# Substitutions in a minibinder against phosphoribosylglycinamide formyltransferase

The target was phosphoribosylglycinamide formyltransferase, an enzyme of purine biosynthesis. Its site consisted mostly of loops, with a few helix and strand residues.

Target sequence: MSISRPVRLRVAVLASGRGSNLQAMIDAIESGQLPAEIVCVISNKKDAAALERARKHGLKDLFVDPKPFSGRPDSREAYDLALLEILQQHEVELVLLAGYMKIVTRVLVNAYANRMMNIHPSLLPSFPGLDVQKKALEWGCKLAGCTVHFVTEGVDEGPIIIQAAVPILDHDTPDTLAARILVQEHKIYPRAVQLFAEGRLRVEGRRVLIDAAKPEGEAIANA

Starting binder, 64 residues: GRNYTFDELKKIALKYPILRKLFKKVGATEKQLDDQIKKFKKENKNATQDEIEDYIFNYFRGYI

Modelled complex:
């Protein structure tokens, strides 16, 4: 199917906290790097700083309270169905998880198959689990980094889109390493979204292939 | 910490079904799990079952 993309990719950001990667996305859009529009920022936490960040930049902020759904056997699916209705109303083409802490069910994952991304502060599959930066330091690793990936059903991380490695320095603490990794997170997450907007991501099983850039708007030879 | 026994995993899976898949993939100890639940409940006294599950999932997220 040939998809005609609008001038700007319509993006929603889901966040539960600070949303520093949301700020990186906003900056990339405002600089002209990223041909996207953040059409809404959604949180399951009323006090999420990401919502305040959205308001400061004139973006639509939405608190969707999970409490009315709690206590039901289908509480998670019902909540995600409410989110899906919002995403559809805003014609969202790509969903970004930016510190979103609520488990995402198949309701959202299936609706946004290969159209939902997350970022993790390790070189997946390395350092699953507890205090990623602390574990890398304790193991004596010389490299750390971050990973952008598609979100798939269940608890598995989906196919990897981009990874960036950083050095681990002899005097690093978990905090200094996390800060160095965060600089790279702020680069590769907008880059992954850019590649999506350009139609350059092709999912083949566990692999994401990146196609060559397509010439647009000018008469330039493709090769 | 120590690996979970079969009975301990069964009890946790009965209480937190979404976490059963995660525990099968991660060798989290009972102590690690209990410590994190206790810490979260102390800081969030009115936490729902879903909120506890979300916290534990994210604490062990990427551990697969």

Every structure and binding outcome described here was computed, not measured.

At the start, binder helix 4 supplied most of the interface. Its Asp50, Glu53 and Asp54 formed salt bridges with target Arg76, while its Phe57 lay against target Ile103 and Val155. Each round modified the best design so far, called the parent.

## Round 1: Tyr16→Glu

Tyr16, in a binder loop, had no steady contact with the target. With glutamate there, the design was predicted to bind much more tightly and became the parent.

Glu16 rested against target Arg76 and Ile103 and formed a salt bridge with the arginine. The pose shifted, bringing binder Lys25 and Val26 against target Pro128. Both the charge pairing and the repositioning may have helped.

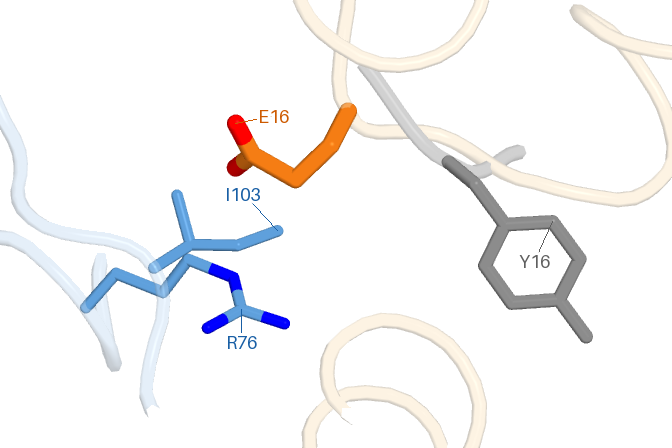
Tyr16→Glu near target Arg76 and Ile103, with the old binder laid onto the new pose, the old side chain gray, the new one orange and target residues blue. These views use one predicted model apiece and draw its polar contacts as dashes; the description keeps to bonds found in a majority of the models.

## Round 2: Phe60→Tyr/Arg61→Pro

In binder helix 4, Phe60 touched target Leu130, while Arg61 lay against target Val155 and paired with Asp156. Computed binding went down sharply, and the parent was kept.

The variant could not be placed reliably on the target. Proline lacks arginine's charge and tends to break helices, making it the likelier cause, though neither substitution was tested alone.

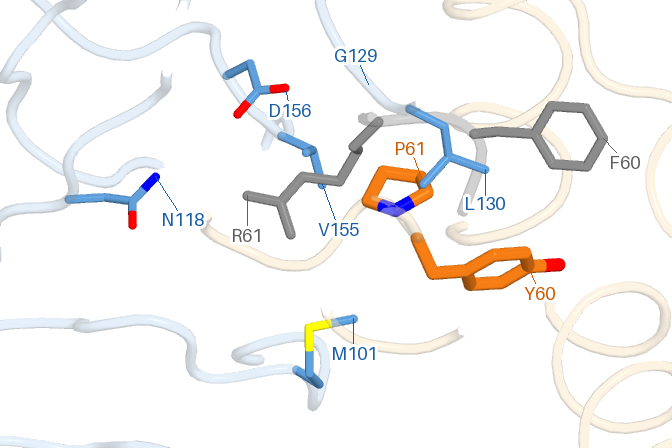
Phe60→Tyr/Arg61→Pro, with target residues including Leu130, Val155 and Asp156.

## Round 3: Lys15→Gly/Tyr63→Leu

Lys15, in binder helix 1, had no lasting target contact. Tyr63, in the binder's terminal loop, hydrogen-bonded to target Asn118 and the Ile119 backbone and touched His120 and Pro121. The variant was predicted to bind better, and both substitutions were carried forward.

Leu63 settled against target Met101 and Pro121, suitable nonpolar partners, while Gly15 made no steady contact. Binder Asp50 gained a salt bridge to target Lys102, and binder Glu16 lost its bridge to target Arg76, suggesting that this bridge was dispensable. Neither substitution could be credited alone.

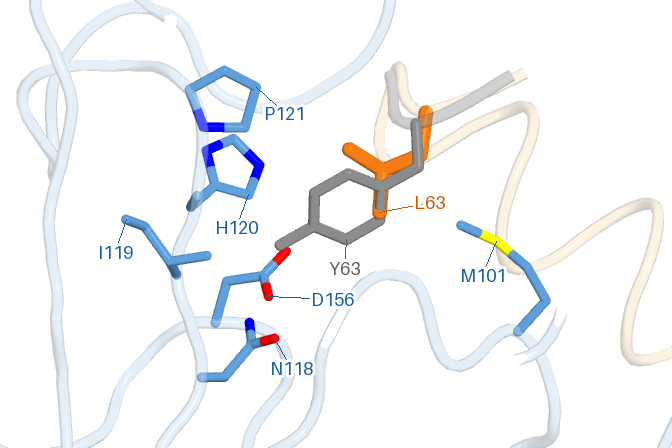
Tyr63→Leu among target Met101, Asn118, His120 and Pro121.

## Round 4: Asp7→Glu/Lys11→Ser/Ile52→Phe

Binder Asp7 and Lys11 in helix 1 and Ile52 in helix 4 all lay outside the interface. Computed binding was essentially unchanged, so the parent stayed.

The replacements did not engage the target either, which probably explains the result. Binder Asp54 lost a salt bridge to target Lys102 at no apparent cost.

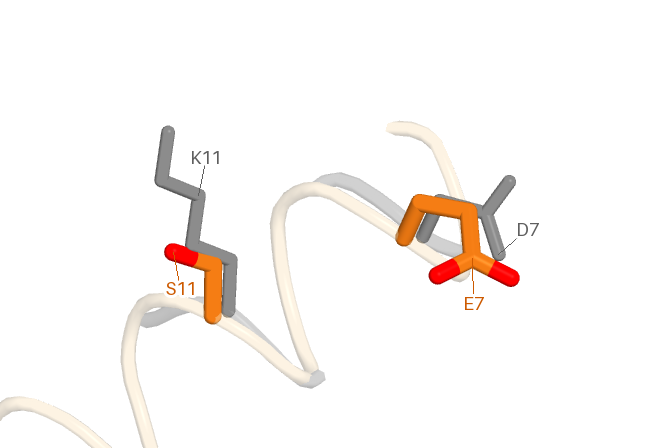
Asp7→Glu/Lys11→Ser, with no target residue near enough to draw.

## Round 5: Gln32→Asp/Asn58→Thr/Arg61→Gly

Gln32, in binder helix 3, grazed target Leu130. Binder Asn58 touched target Met101 and hydrogen-bonded to its backbone, and binder Arg61 engaged target Val155 and Asp156. The combination was predicted to bind far more weakly and was dropped.

In a shifted pose, Asp32 had no steady partner, Thr58 touched target Met101 and Leu130 without the hydrogen bond, and Gly61 only skimmed the surface. Losing that bond and the arginine's salt bridge plausibly contributed.

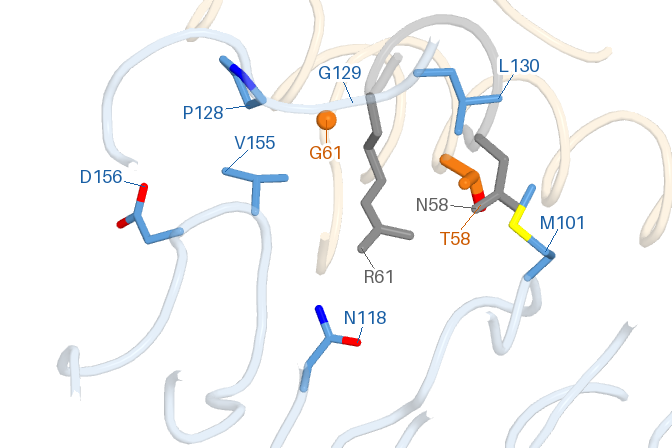
Asn58→Thr/Arg61→Gly near target Met101, Leu130, Val155 and Asp156.

## Round 6: Tyr4→Phe/Ile52→Phe/Tyr59→Lys

Binder Tyr4, in a loop, and Ile52 had no regular target partners, while Tyr59 in helix 4 leaned on target Leu130. Computed binding went up, and all three substitutions entered the parent.

Lys59 still touched target Leu130, presumably through its hydrocarbon stem, and both phenylalanines stayed outside the interface. Binder Gln32 now packed against the same leucine, and binder Phe60 and Arg61 gained backbone hydrogen bonds to target Gly129 and His120, respectively. The benefit may therefore have been indirect, with no single substitution identifiable as its source.

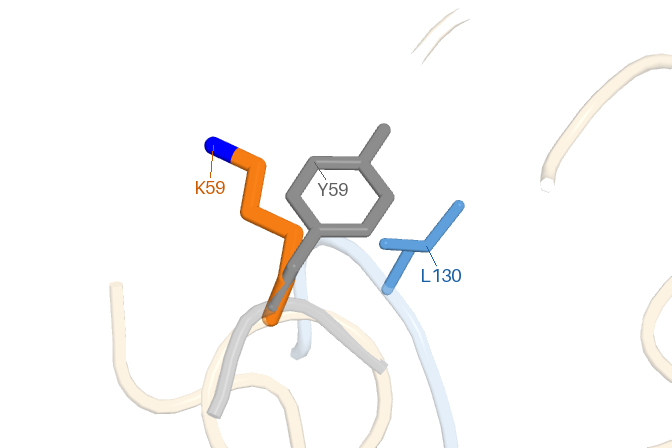
Tyr59→Lys beside target Leu130.

## Round 7: Asp50→Gln/Asn58→Asp/Gly62→Val

Binder Asp50 hydrogen-bonded to target Ser75 and formed salt bridges with Arg76 and Lys102. Binder Asn58 and the loop residue Gly62 bonded to the backbones of target Met101 and Gly129, respectively. This set was predicted to destabilize the complex greatly and was discarded.

No dependable pose emerged. Removing a paired charge, adding one beside methionine and restricting a flexible backbone could each have contributed.

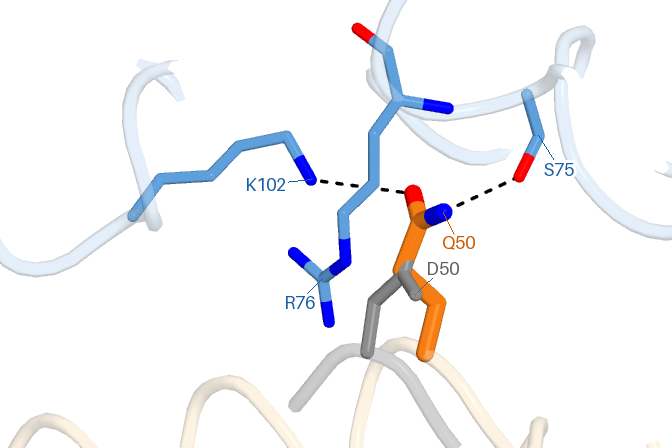
Asp50→Gln with target Ser75, Arg76 and Lys102.

## Round 8: Val26→Ser/Asp50→Gln

Val26, in binder helix 2, covered target Pro128 and Gly129, while binder Asp50 paired with target Arg76 and Lys102. The variant was predicted to bind worse and was not retained.

Ser26 touched only target Pro128. Gln50 hydrogen-bonded to target Ser75 and Lys102 but, being neutral, formed no salt bridges. Lost charge pairing, reduced nonpolar contact or both were probably responsible.

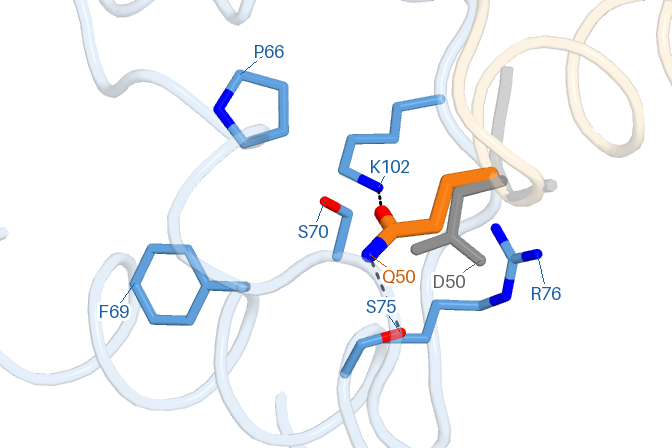
Asp50→Gln amid target residues including Ser70, Ser75, Arg76 and Lys102.

## Round 9: Gly62→Val/Leu63→Ile

In the binder's terminal loop, Gly62 shared a backbone hydrogen bond with target Gly129, and Leu63 contacted target Met101, His120 and Pro121. Computed binding went down steeply, leaving the parent in place.

Val62 touched target Pro128, and Ile63 lay against target His120, Ser122, Leu124 and Val132. Target Gly129 lost its hydrogen bonds to binder positions 60 and 62. Adjacent beta-branched residues may have disfavored the backbone shape those bonds required.

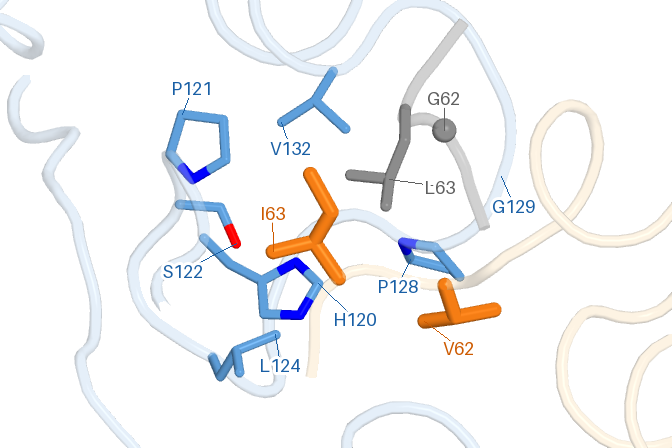
Gly62→Val/Leu63→Ile near target His120, Pro128, Gly129 and Val132, with the old binder laid onto the new pose.

## Round 10: Asp50→Ser/Asp54→Thr

Both binder aspartates paired with target Arg76, and Asp54 also touched target Lys102 and hydrogen-bonded to the Ile103 backbone. The design was predicted to bind much more weakly and was set aside.

Ser50 merely brushed target Lys102, and Thr54 rested on target Met101. Binder Glu16 regained its salt bridge to target Arg76, but apparently could not make up for the carboxylates removed from this basic patch.

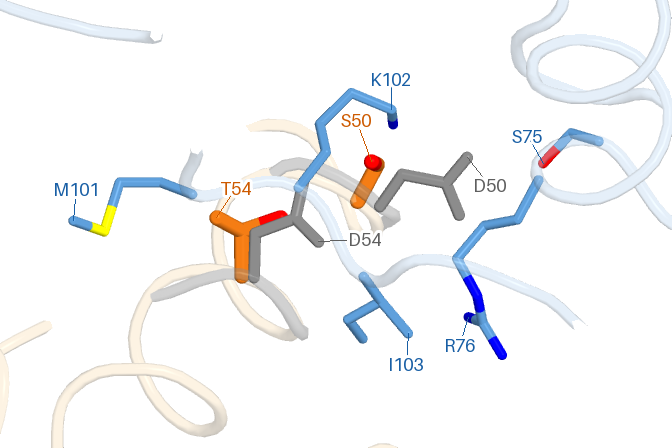
Asp50→Ser/Asp54→Thr facing target Arg76, Met101, Lys102 and Ile103.

## Round 11: Leu22→Tyr/Arg61→Asn

Leu22, in binder helix 2, touched target Val155. So did binder Arg61, which also bonded to target His120 and Asp156. The pair was predicted to destabilize the complex markedly, so the parent stood.

Both replacements still reached target Val155, and Asn61 formed a backbone hydrogen bond with target Gly129, but the salt bridge was gone. The pose shifted, separating binder Ile18 from target Val155 and binder Val26 from target Pro128 and Gly129. Lost charge or added bulk could have caused this.

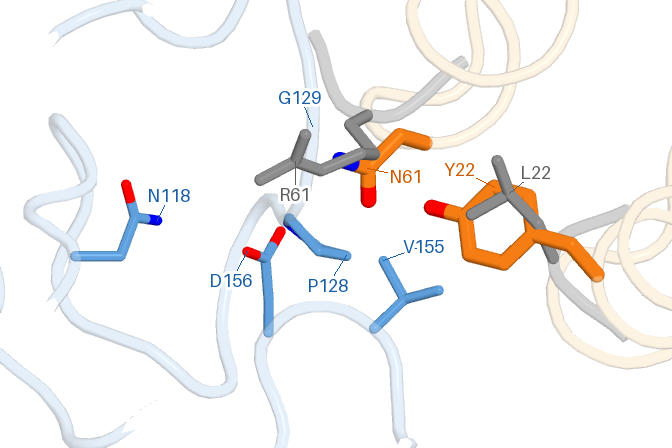
Leu22→Tyr/Arg61→Asn near target Pro128, Gly129, Val155 and Asp156.

## Round 12: Arg61→Tyr

Binder Arg61, the partner of target His120, Val155 and Asp156, was replaced on its own. The variant was predicted to bind far worse and was dropped.

Tyr61 lay against target Pro128 and Val155 and hydrogen-bonded to the valine's backbone. The bonds to target His120 and Asp156 disappeared, as did the same helix 2 contacts as in round 11. A rigid, neutral ring seemed a poor substitute for a flexible cation facing an aspartate.

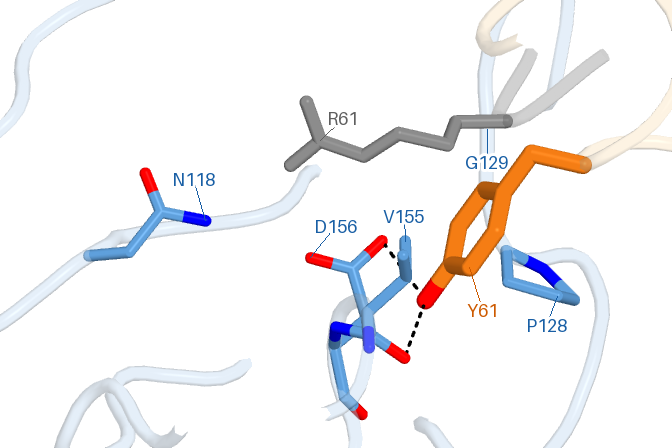
Arg61→Tyr beside target Pro128, Val155 and Asp156.

## Round 13: Phe57→His

Phe57, in binder helix 4, spanned target Ile103 and Val155. With histidine, computed binding went down, and phenylalanine was retained.

His57 kept both partners, although binder Ile18 lost contact with target Val155. The smaller, more polar ring probably matched this hydrophobic surface less well.

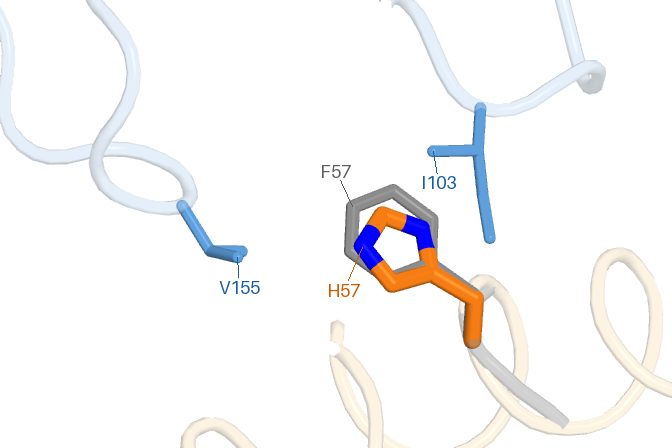
Phe57→His with target Ile103 and Val155.

## Round 14: Asp54→Glu

Binder Asp54 paired with target Arg76, touched Lys102 and hydrogen-bonded to the Ile103 backbone. Lengthening it by one methylene was predicted to destabilize the complex severely, and the parent was kept.

Glu54 paired with target Lys102 instead and lost the backbone bond. Binder Asp50 also let go of target Arg76, though binder Glu16 regained its bridge there. Since charge was conserved, the carboxylate's exact placement appeared to be what mattered.

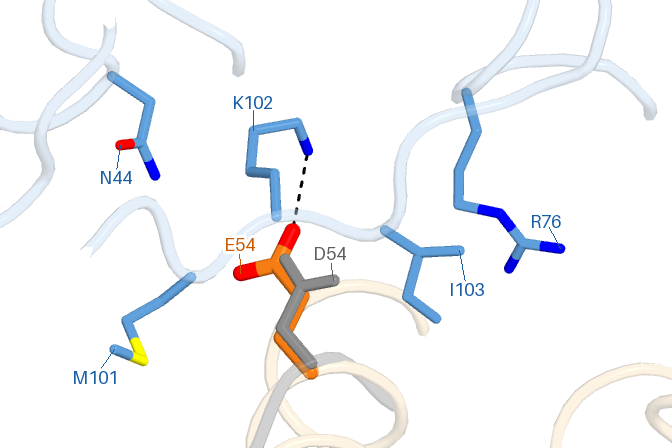
Asp54→Glu among target residues including Arg76, Lys102 and Ile103.

## Round 15: Leu22→Val/Arg61→Ser

Binder Leu22 and Arg61 both contacted target Val155, with the arginine also reaching target His120 and Asp156. With shorter side chains, the design was predicted to bind much more weakly and was discarded.

Val22 still touched target Val155, but Ser61 kept only the backbone hydrogen bond to target His120. Binder Leu63 also came away from target Met101 and Pro121. The missing salt bridge and thinner packing were likely causes.

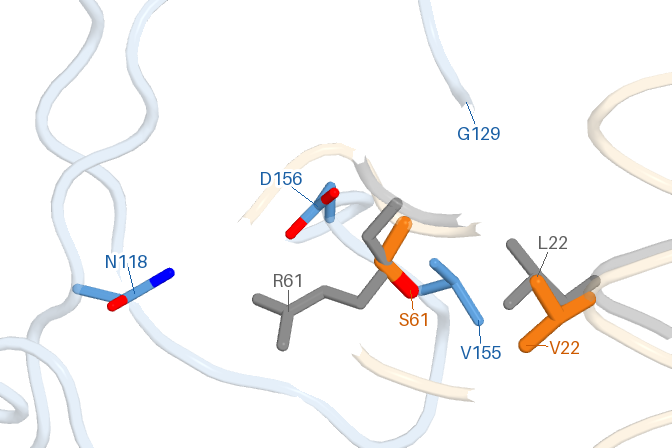
Leu22→Val/Arg61→Ser near target Asn118, Gly129, Val155 and Asp156.

## Round 16: Arg61→Gly

This substitution removed the binder side chain that lay on target Val155 and paired with Asp156. The variant was predicted to bind worse, so arginine stayed.

Gly61 only grazed target Pro128, Gly129 and Glu157. The pose shifted, and binder Ile18 and Val26 lost contacts while binder Lys21 and Lys25 moved onto target Val155. That repacking may explain why the penalty was smaller than with tyrosine.

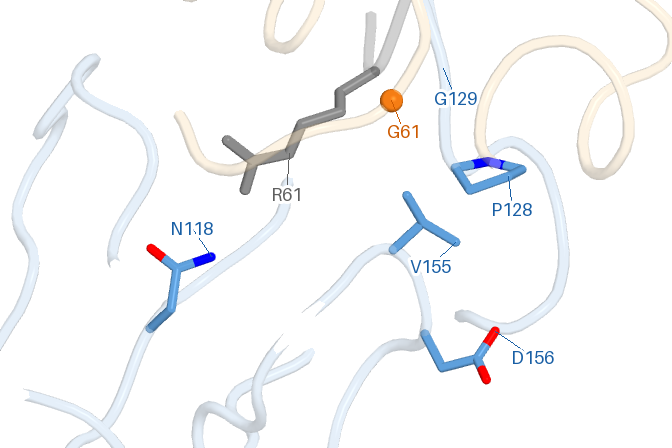
Arg61→Gly with target Pro128, Gly129, Val155 and Asp156.

## Round 17: Leu63→Tyr

Binder Leu63, which touched target Met101, His120 and Pro121, was returned to the starting tyrosine. Computed binding stayed about level, and the parent kept leucine.

Tyr63 held those contacts, touched target Gly99, and hydrogen-bonded to target Asn118 and the Gly99 and Ile119 backbones. The extra bonds may only have repaid the cost of stripping water from polar groups. The result also cautioned against crediting leucine alone for round 3.

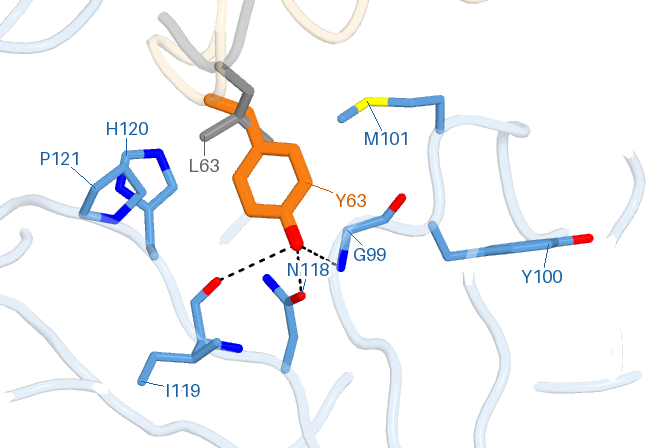
Leu63→Tyr among target Gly99, Met101, Asn118, Ile119, His120 and Pro121.

## Tyr4→Phe/Lys15→Gly/Tyr16→Glu/Ile52→Phe/Tyr59→Lys/Tyr63→Leu

The best design combined the substitutions of rounds 1, 3 and 6. It was predicted to bind far more tightly than the start, with a confidently modelled interface.

Final binder: GRNFTFDELKKIALGEPILRKLFKKVGATEKQLDDQIKKFKKENKNATQDEFEDYIFNKFRGLI

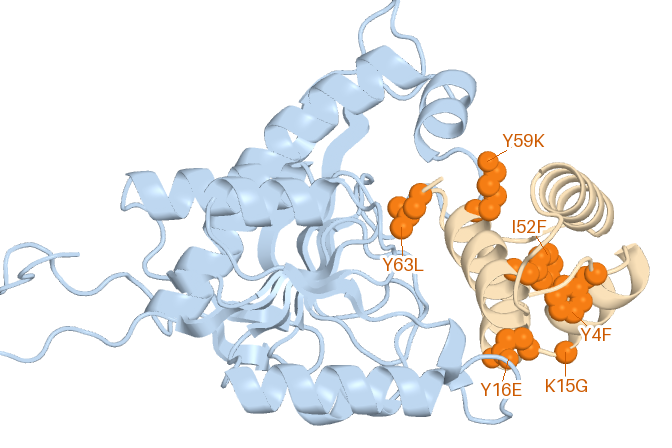
The whole final complex, with the target pale blue, the binder pale orange and side chains that differ from the start as orange spheres.

## What the target wants from a binder

The predictions favored acidic side chains facing target Arg76 and Lys102. Binder Asp50, Glu53 and Asp54 served this patch, and position 54 preferred the short aspartate even over glutamate. Glutamate at binder position 16 gave the largest computed gain, although its salt bridge did not persist.

Nonpolar contact was favored around target Ile103 and Val155, supplied by binder Phe57, Ile18 and Leu22, while binder Val26 covered target Pro128. At binder position 61 the models preferred arginine, which could both lie on target Val155 and pair with Asp156. Binder position 63 accepted leucine or tyrosine. Binder Asn58 and Gly62 hydrogen-bonded to the target backbone and seemed worth keeping, though they were changed only alongside other residues.

The predictions argued against neutralizing the binder's helix 4 aspartates, lengthening Asp54, making Phe57 more polar or replacing Arg61, and, less certainly, against beta-branched residues at positions 62 and 63.